The binder covers a surface near the start of the target's chain, where two neighbouring helices and the loops beside them form a patch rich in glycine and alanine. Small residues leave shallow ground between a few larger landmarks: a phenylalanine, a tyrosine and an exposed methionine. At one edge, a separate loop and the start of another helix add two acidic residues. The target is a J domain-containing protein, and the binder is a small helical protein of 85 residues. Everything said here about structure and binding comes from computer prediction, and none of it has been tested at the bench.

Target sequence: MGWAMFGPIGGIMGYALGSMANNTQSFHSSRGYSAGVPTQAGDFGAAMLILFGAVMKADNEIKKSELEFVKKFFIQQFNINYAQDRIKLFKEILKQDYPLKDVCLQIKANMDHASRLQMIHVLFCLSQADGHVHRLEVKVINTIANYLGISGADFESIQAMFYKDTTASYKILEITSDATDDKVKRAYRKMATKFHPDKVHHLGEEFQKMAEEKFKSVNDAYQTIKKERNIK

Starting binder sequence: EPRLSEAQLQASVRLTLQSIRRLAREGKLSPSDERKWLRGFRLLLRAAVRGGQITPAERDRAMRRIERAVRAIFRPVARRARRAA

Structure prediction before any mutation:
């Protein structure tokens, strides 16, 4: 059973389907559309689609670069046919207001913490699609993180991965620059475990690939601090 | 797909209806949204029957309750739209 089929997420997806055509074959029926997509990955895809919409609507203007990001994400995560169908739904979802808190509470109840952390990372990747910092989108991502039960420290760690500032390494590891060398090493092990891509392997290839990028950011932060402190 | 209990089905429908009521209270619904929500519920429940999660009888009972609830939510929405016209 797909947990996203029902509740607020299912309602929003159903509303979008009901707005498009008199009768799509099935929510689950088309080859390439739902065939071969595991239920858990399909539920995740529905959740991400709605979260993408919430972030993109933050400044009341839908950007081409962000729409292209969403298209590419679904093509790489699933396949071209699934992506085409989801983009049609996405355009309908973008036209409506919907209850973001209720959606996020449904996600929190059904997705583990590692997956919800990676959802936040992907939303930052979307927000950076045009190379600019969008303050209203960051506020929406922060609101989503709060509803998902993501700590302020974890939010700031993920956000810091998108800074070009060399001091961001300490924020990524969730420590201060006055931490001892032992504390730096322990923080690295903690964050490497927390952000390990294996925790989200089952949710799809693009999600996994982006989680590998997040993991690399943790490793790079540690290497930067080691070099700065002349450890080893 | 695993079978849904009647309690699980009721809880899912209740949460979705609460969300629609919240949108209505915030003034974020138009009268045309009623048909779109009802069609969406029908599509989802039909998919759940095809997946073996619920029976056709459970679908029909749930859909009747949904139709009553959604129409009640939209009665004030339709009234407000007529006054604004």
């Amino acid at each position: 059973m797909g947990w996203a089929m029902f509740g607020p997420i299912g309602g929003i997806m159903g509303y979008a389907l009901g707005s498009m055509a008199n009768n799509t074959q099935s929510f689950h029926s088309s080859r390439g559309y739902s065939a071969g997509v595991p239920t858990q990955a399909g539920d995740f895809g529905a959740a991400m689609l709605i979260l993408f919409g919430a972030v993109m609507k933050a400044d009341n203007e839908i950007k081409k670069s962000e729409l292209e990001f969403v298209k590419k994400f679904f093509i790489q995560q699933f396949n071209i046919n699934y992506a085409q169908d989801r983009i049609k739904l996405f355009k309908e979802i973008l036209k409506q207001d919907y209850p973001l808190k209720d959606v996020c509470l449904q996600i929190k109840a059904n997705m583990d913490h590692a997956s919800r952390l990676q959802m936040i990372h992907v939303l930052f990747c979307l927000s950076q699609a045009d190379g600019h910092v969008h303050r209203l989108e960051v506020k929406v991502i922060n609101t989503i993180a709060n509803y998902l039960g993501i700590s302020g420290a974890d939010f700031e760690s993920i956000q810091a991965m998108f800074y070009k500032d060399t001091t961001a390494s300490y924020k990524i590891l969730e420590i201060t620059s006055d931490a001892t060398d032992d504390k730096v090493k322990r923080a690295y092990r903690k964050m490497a475990t927390k952000f390990h891509p294996d925790k989200v392997h089952h949710l799809g290839e693009e999600f996994q690939k982006m989680a590998e990028e997040k993991f690399k950011s943790v490793n790079d932060a540690y290497q930067t601090i080691k070099k700065e402190r002349n450890i080893k | 797909e695993p079978r849904l209990s009647e309690a699980q089905l009721q809880a899912s429908v209740r949460l979705t209806l609460q969300s629609i009521r919240r949108l209505a209270r915030e003034g974020k619904l138009s009268p045309s949204d009623e048909r779109k929500w009802l069609r969406g519920f029908r599509l989802l429940l039909r998919a759940a029957v095809r997946g073996g999660q619920i029976t056709p009888a459970e679908r029909d009972r749930a859909m009747r309750r949904i139709e009553r609830a959604v129409r009640a939510i939209f009665r004030p929405v339709a009234r407000r739209a007529r006054r604004a016209a």

In the starting model, two binder helices lie on this patch. The first, with the loop after it, faces the target's Phe6, Gly7, Pro99, Asp102 and Asp97. The second runs over the target's Gly11, Tyr15, Leu17 and Gly18. The binder's first few residues sit against the target's Met1. Each mutant below is compared with the current lead, which at the outset is this starting design.

### R22E + R46L

Imagine a mutant that differs from the current lead only by R22E + R46L. How would its affinity for the target compare? It is predicted to be lower, so the lead stays as it is. In the lead, the binder's Arg22, on the first helix, forms a salt bridge with the target's Asp102. Arg46, on the second helix, has no steady contact with the target. With both replacements in place, the model no longer settles on a reliable placement. A likely contributor is charge: glutamate at 22 would put a negative group near the negative Asp102. Because the two changes arrive together, their shares can't be separated.

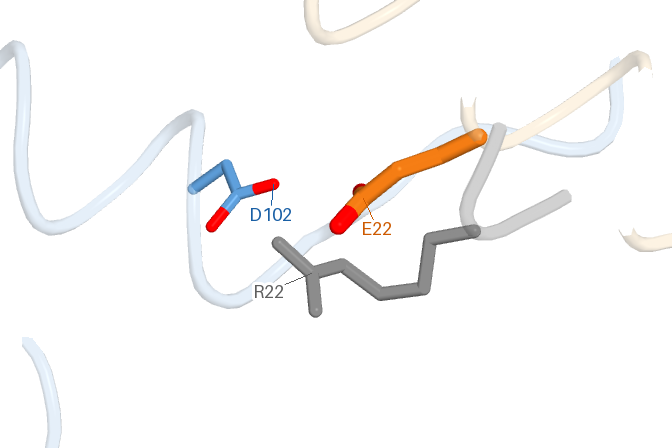
R22E in close-up, with the old side chain in gray, the new one in orange and the target's Asp102 in blue. These views use one predicted model apiece and draw its polar contacts as dashes; a bond that most other predictions lack is treated as absent in the text.

### K36F

What is the verdict on K36F? Detrimental, and by a large margin, according to the prediction; the lead is unchanged. The binder's Lys36 sits on the second helix, where it lies against the target's Tyr15 and Ser19. The phenylalanine mutant has no dependable modelled pose, so there are no new contacts to compare. One possible reading is size: lysine's slim chain may suit this spot better than a broad ring.

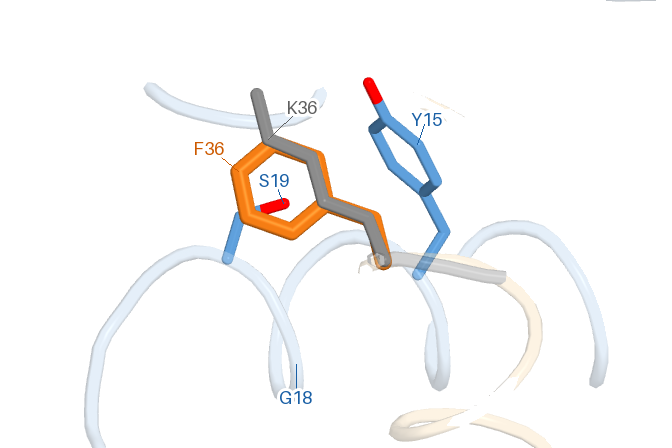
K36F laid onto the earlier design's pose, with the target's Tyr15, Gly18 and Ser19.

### K28E

Does the binder bind the target better with K28E? No, it is predicted to bind far worse, and the lead is kept. Lys28 sits in the binder's loop between the two helices, resting against the target's Asp97. The replacement swaps a positive side chain for a negative one beside an acidic residue, and the model loses its confident placement. Repulsion between like charges is the probable cause: a basic residue suits this corner of the target, and an acidic one doesn't.

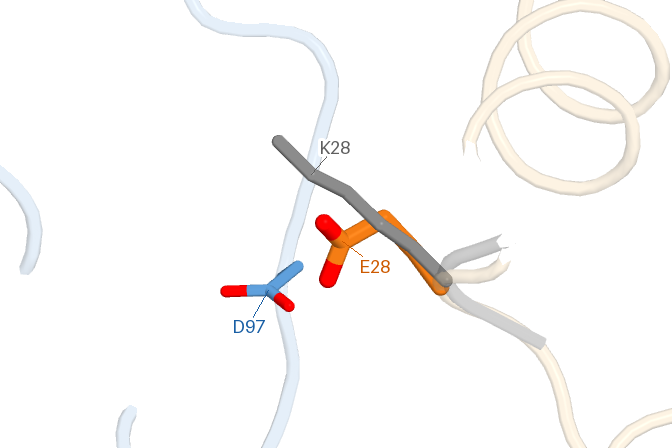
K28E laid onto the earlier design's pose, beside the target's Asp97.

### L9K + A48M

How does the L9K + A48M mutant stack up against the current lead on binding? Behind it, by the model's estimate, so neither replacement is carried forward. Both positions are near the target's Phe6. The binder's Leu9, on the first helix, only grazes that ring, while Ala48, on the second, packs against it. The mutant gives no trustworthy docked arrangement. Lysine brings charge to a greasy neighbourhood and methionine brings bulk where a very small side chain had been, so either could plausibly disturb the fit. The pair doesn't show which one matters more.

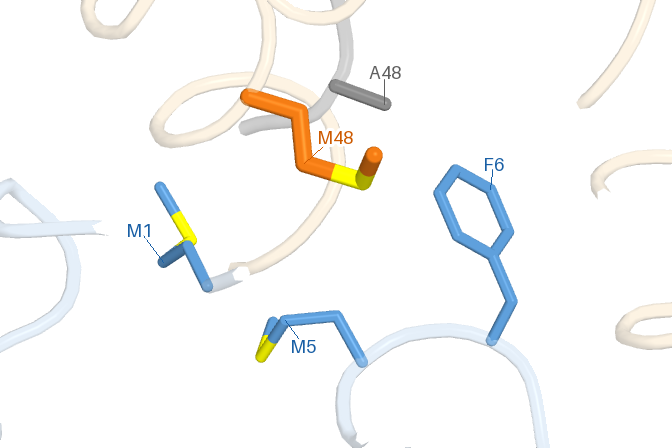
A48M in close-up, with the target's Met1, Met5 and Phe6.

### E1L + W37L

Do E1L + W37L together affect how the binder binds the target? They seem to: binding is predicted to weaken, and the lead stands. The binder's Glu1, at the very start of the chain, hydrogen-bonds to the target's Thr39 and to the backbone of Met1, and also packs on Met1. Trp37, on the second helix, covers the target's Gly11 and Tyr15. Leucine's side chain can't form those hydrogen bonds, nor does it have an aromatic ring to set against Tyr15. Those losses may explain the result, but the mutant has no reliable pose to confirm it, and the two effects remain tangled.

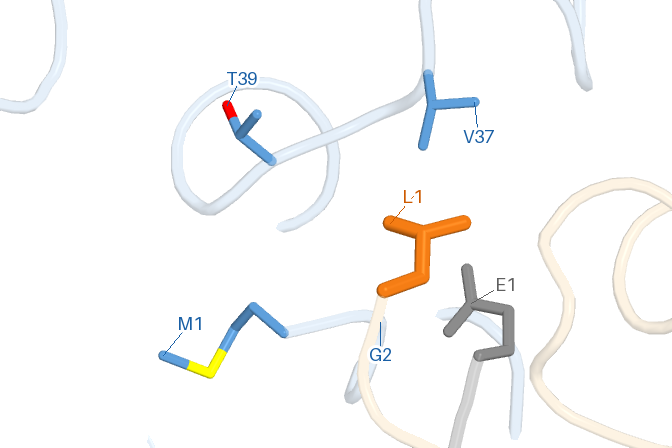
E1L in close-up, with the target's Met1, Gly2, Val37 and Thr39.

### L23V

Imagine a mutant that differs from the current lead only by L23V. How would its affinity for the target compare? Much lower, the prediction says, and leucine stays. The binder's Leu23, near the end of the first helix, packs on the target's Tyr98 and Pro99. Valine is also greasy, but shorter, and the model finds no firm placement for the mutant. The smaller side chain may fill this spot less well, although so large a drop from so modest a trim is more than the contacts can account for.

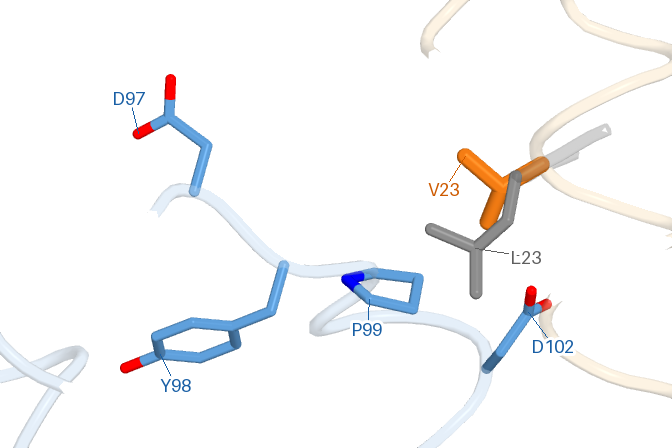
L23V in close-up, with the target's Asp97, Tyr98, Pro99 and Asp102.

### P2M

What is the verdict on P2M? Detrimental, with a large predicted loss, so the lead doesn't change. Pro2 lies in the loop at the start of the binder and packs on the target's Met1. Methionine is longer and still greasy, so it might be expected to keep that contact, yet the mutant's modelled position is not dependable. Greasiness alone evidently doesn't satisfy this position in the model, and the known contacts don't say what else is needed.

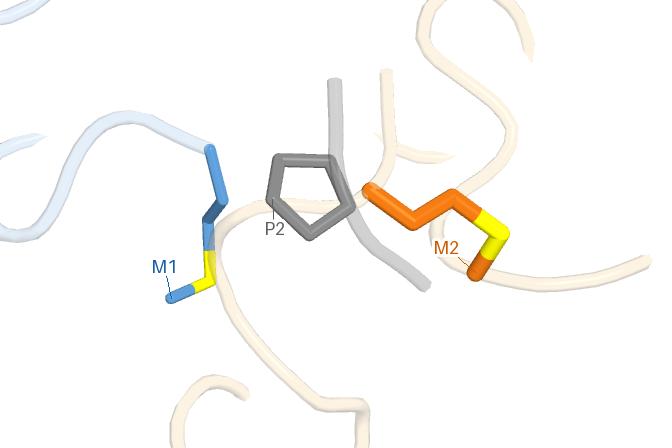
P2M laid onto the earlier design's pose, near the target's Met1.

### W37Y

Does the binder bind the target better with W37Y? Yes, it is predicted to bind better, and this mutant becomes the current lead. On the second helix, the binder's Trp37 packs on the target's Gly11 and Tyr15; Tyr37 keeps the contact with Tyr15. Nearby, the binder's Phe41 now packs on Gly11 and Leu44 reaches Leu17. There are costs too. Glu1 loses its hydrogen bond to the backbone of Met1, and Ser19 gives up Pro99 and Asp102 for Pro8. A reasonable inference is that tyrosine keeps a ring against Tyr15 while taking up less room than tryptophan.

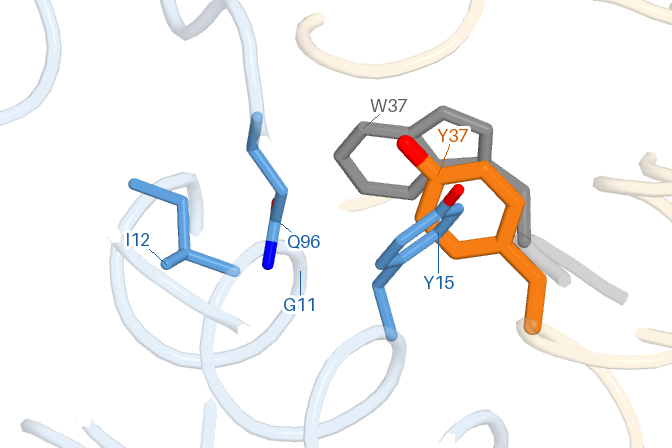
W37Y in close-up, with the target's Gly11, Ile12, Tyr15 and Gln96.

### Q53A

How does the Q53A mutant stack up against the current lead on binding? Far behind it, by prediction, so glutamine remains. The binder's Gln53 is in a loop near the end of the second helix, with only light contact with the target's Met1, Gly2, Met5 and Thr39. Alanine removes most of the side chain and its polar group, and no confident arrangement results. Contacts this faint don't explain so large a loss.

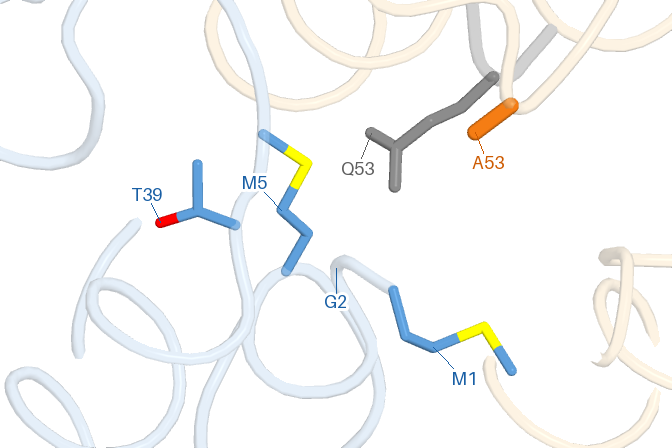
Q53A in close-up, with the target's Met1, Gly2, Met5 and Thr39.

### Q53Y

Does Q53Y affect how the binder binds the target? It seems to: binding is predicted to weaken greatly, and the lead is unchanged. This is the same loop position, with the same faint touches to the target's Met1, Gly2, Met5 and Thr39, but now the side chain grows instead of shrinking. The tyrosine mutant also fails to give a firm pose. Its bulk may be hard to fit here, though the light contacts in the lead offer little direct evidence.

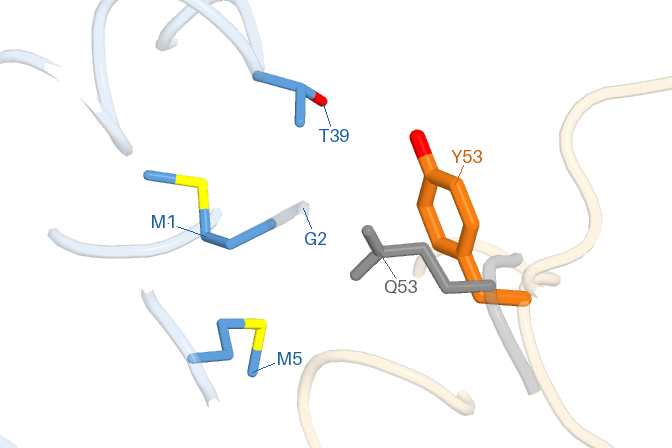
Q53Y laid onto the earlier design's pose, with the target's Met1, Gly2, Met5 and Thr39.

### K36R + R50H

Imagine a mutant that differs from the current lead only by K36R + R50H. How would its affinity for the target compare? Much lower, the model predicts, so both original residues stay. The binder's Lys36 packs on the target's Tyr15, Gly18 and Ser19, while Arg50, farther along the same helix, makes only slight contact with the target's Ser30. Arginine keeps lysine's positive charge, so lost charge at 36 can't be the explanation. Arginine's bulkier end may fit less well, but R50H came along with it, and without a dependable pose the blame can't be assigned.

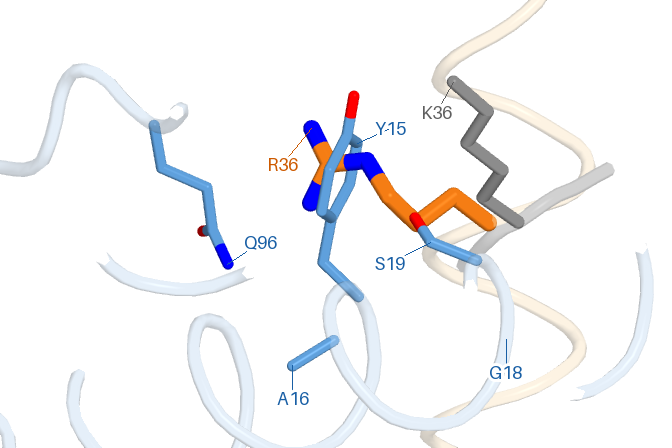
K36R laid onto the earlier design's pose, with the target's Tyr15, Ala16, Gly18, Ser19 and Gln96.

### S12R

What is the verdict on S12R? Beneficial, according to the prediction, and the mutant becomes the current lead. The binder's Ser12, on the first helix, packs on the target's Phe6, and Arg12 does the same. Elsewhere, the binder's Phe41 gains packing on Gly14. Arginine's much longer side chain can offer more surface to Phe6 than serine can, which is a plausible source of the gain.

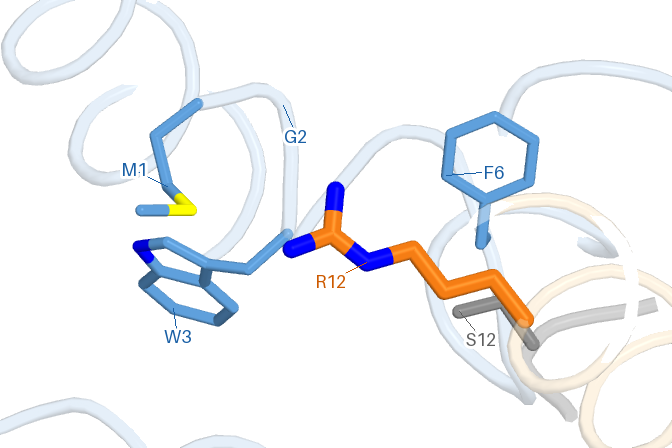
S12R in close-up, with the target's Met1, Gly2, Trp3 and Phe6.

### L9Y

Does the binder bind the target better with L9Y? No, it is predicted to bind far worse, and the lead keeps its leucine. The binder's Leu9 now packs on the target's Phe6, one helical turn before Arg12. Tyrosine could in principle stack with that ring, but the model doesn't place the mutant with any confidence. Tyrosine is larger than leucine and carries a polar group, so it may simply be too big for the space.

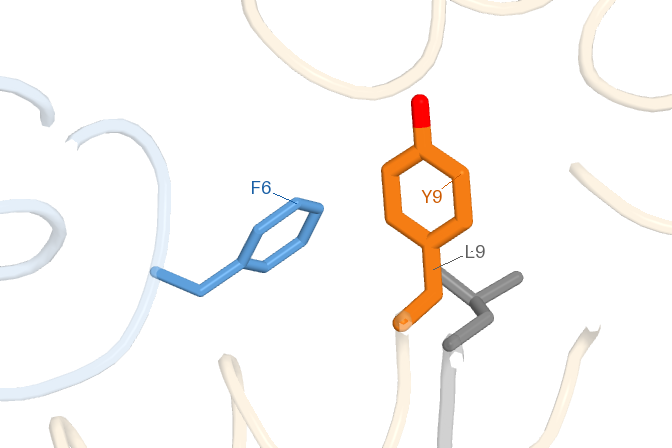
L9Y laid onto the earlier design's pose, beside the target's Phe6.

### D33G + Q53E

How does the D33G + Q53E mutant stack up against the current lead on binding? Ahead of it, by prediction, so both replacements are carried forward. The binder's Asp33, near the start of the second helix, hydrogen-bonds to the target's Tyr15 and packs on it; Gly33 hardly meets that residue. Position 53 keeps its faint touch on Met1 and Gly2. Elsewhere, the binder's Lys36 loses a hydrogen bond to Tyr15, and Phe41 loses its packing on Gly14. On paper this is a list of losses, so the contacts don't explain the gain, and nothing here shows which replacement is responsible.

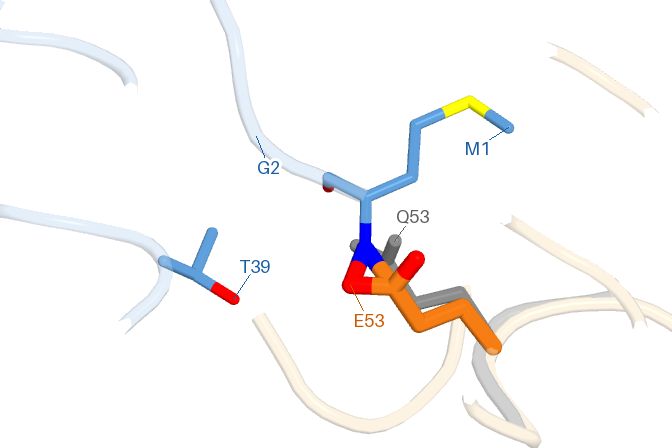
Q53E in close-up, with the target's Met1, Gly2 and Thr39.

### R39V

Does R39V affect how the binder binds the target? It doesn't appear to: predicted binding is about the same, and the lead keeps its arginine. The binder's Arg39, on the second helix, packs on the target's Gly18 and Ala21 and hydrogen-bonds to the backbone of Ala21. Val39 packs only on Gly18. The binder's Leu23 also loses Pro99, while Phe41 picks up Gly14. Valine is greasy and suits the small residues here, which may offset the lost hydrogen bond.

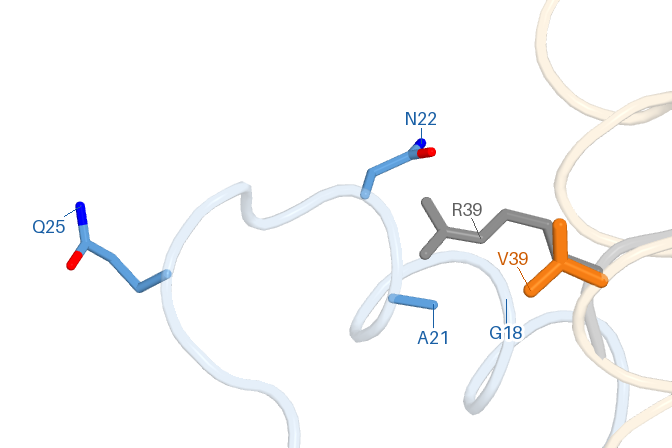
R39V in close-up, with the target's Gly18, Ala21, Asn22 and Gln25.

### L23V + L44Y

Imagine a mutant that differs from the current lead only by L23V + L44Y. How would its affinity for the target compare? Roughly unchanged, the model predicts, so the lead stays put. Val23 still packs on the target's Pro99. On the second helix, the binder's Leu44 packs on Met5 and Leu17; Tyr44 keeps both, adds Met13 and Gly14, and hydrogen-bonds to the backbone of Gly14. Glu1 and Arg12 gain hydrogen bonds, to Thr39 and the backbone of Met1, while Phe41 loses Gly11. More contacts don't bring a predicted gain. Tyrosine's added reach may be making up for the shorter valine, but the pair can't prove it.

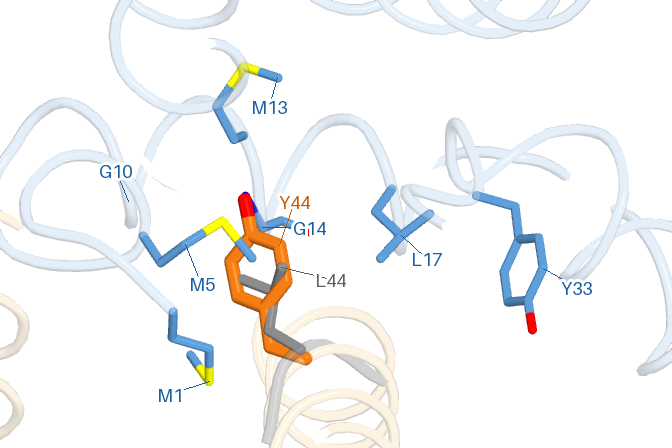
L44Y in close-up, with the target's Met1, Met5, Gly10, Met13, Gly14, Leu17 and Tyr33.

### L44Q

What is the verdict on L44Q? Neutral, by prediction, and leucine is retained. The binder's Gln44 still packs on the target's Met5 and Leu17, and it adds hydrogen bonds to the backbone of Met5 and Gly14. Phe41 gains Gly14 as well. A polar side chain in a mostly greasy spot probably pays for its new hydrogen bonds by giving up some of leucine's greasy surface, leaving little net change.

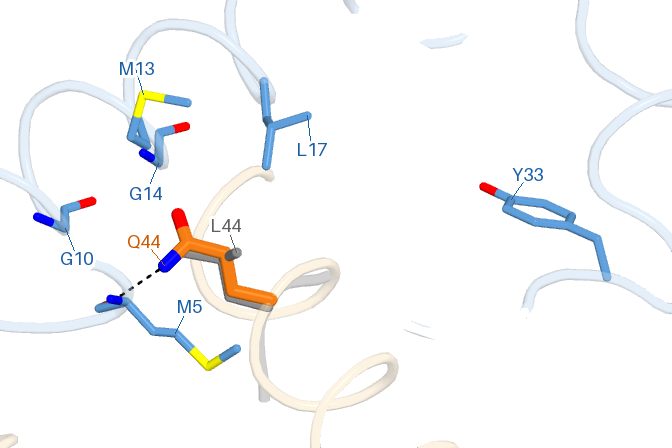
L44Q in close-up, with the target's Met5, Gly10, Met13, Gly14, Leu17 and Tyr33.

### What this target wants from a binder

The best design overall is the D33G + Q53E mutant, which also carries W37Y and S12R. It is predicted to bind far better than the starting design.

Final binder sequence: EPRLSEAQLQARVRLTLQSIRRLAREGKLSPSGERKYLRGFRLLLRAAVRGGEITPAERDRAMRRIERAVRAIFRPVARRARRAA

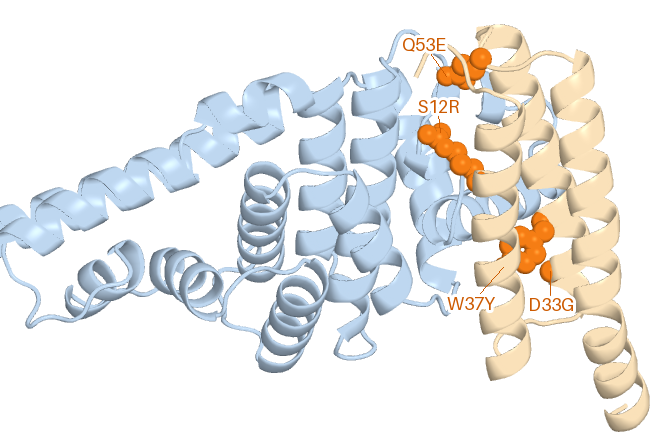
The whole final complex, with the target in pale blue, the binder in pale orange and the side chains that differ from the start shown as orange spheres.

The predictions favor a binder that matches each part of this surface with a different chemistry. Around the target's Phe6, they favor leucine at binder position 9 and a long arginine at 12; tyrosine at 9 fares badly. At the acidic edge, basic residues belong at 28 and 22, facing Asp97 and Asp102. Glutamate at 28 is strongly disfavored, while the case against it at 22 is less certain because R46L was changed too.

Over the target's Tyr15, tyrosine at 37 is favored over tryptophan, and lysine at 36 is worth keeping. Phenylalanine at 36 fares badly, and arginine did too, though alongside R50H. Along the glycine-rich helix, Phe41 packs closely on Gly10 and Gly11, but it was never varied. Position 44 tolerates leucine or glutamine, and 39 accepts arginine or valine.

Some lessons remain open. Valine at 23 looks very poor alone in the starting design, yet harmless later beside L44Y. Proline at 2 is favored over methionine for no clear reason. At 53, alanine and tyrosine both look poor, while glutamate appears in the best design only together with D33G. The broadest caution is that counting contacts is not enough: here, a mutant can lose them and be predicted to improve, or gain them and stand still.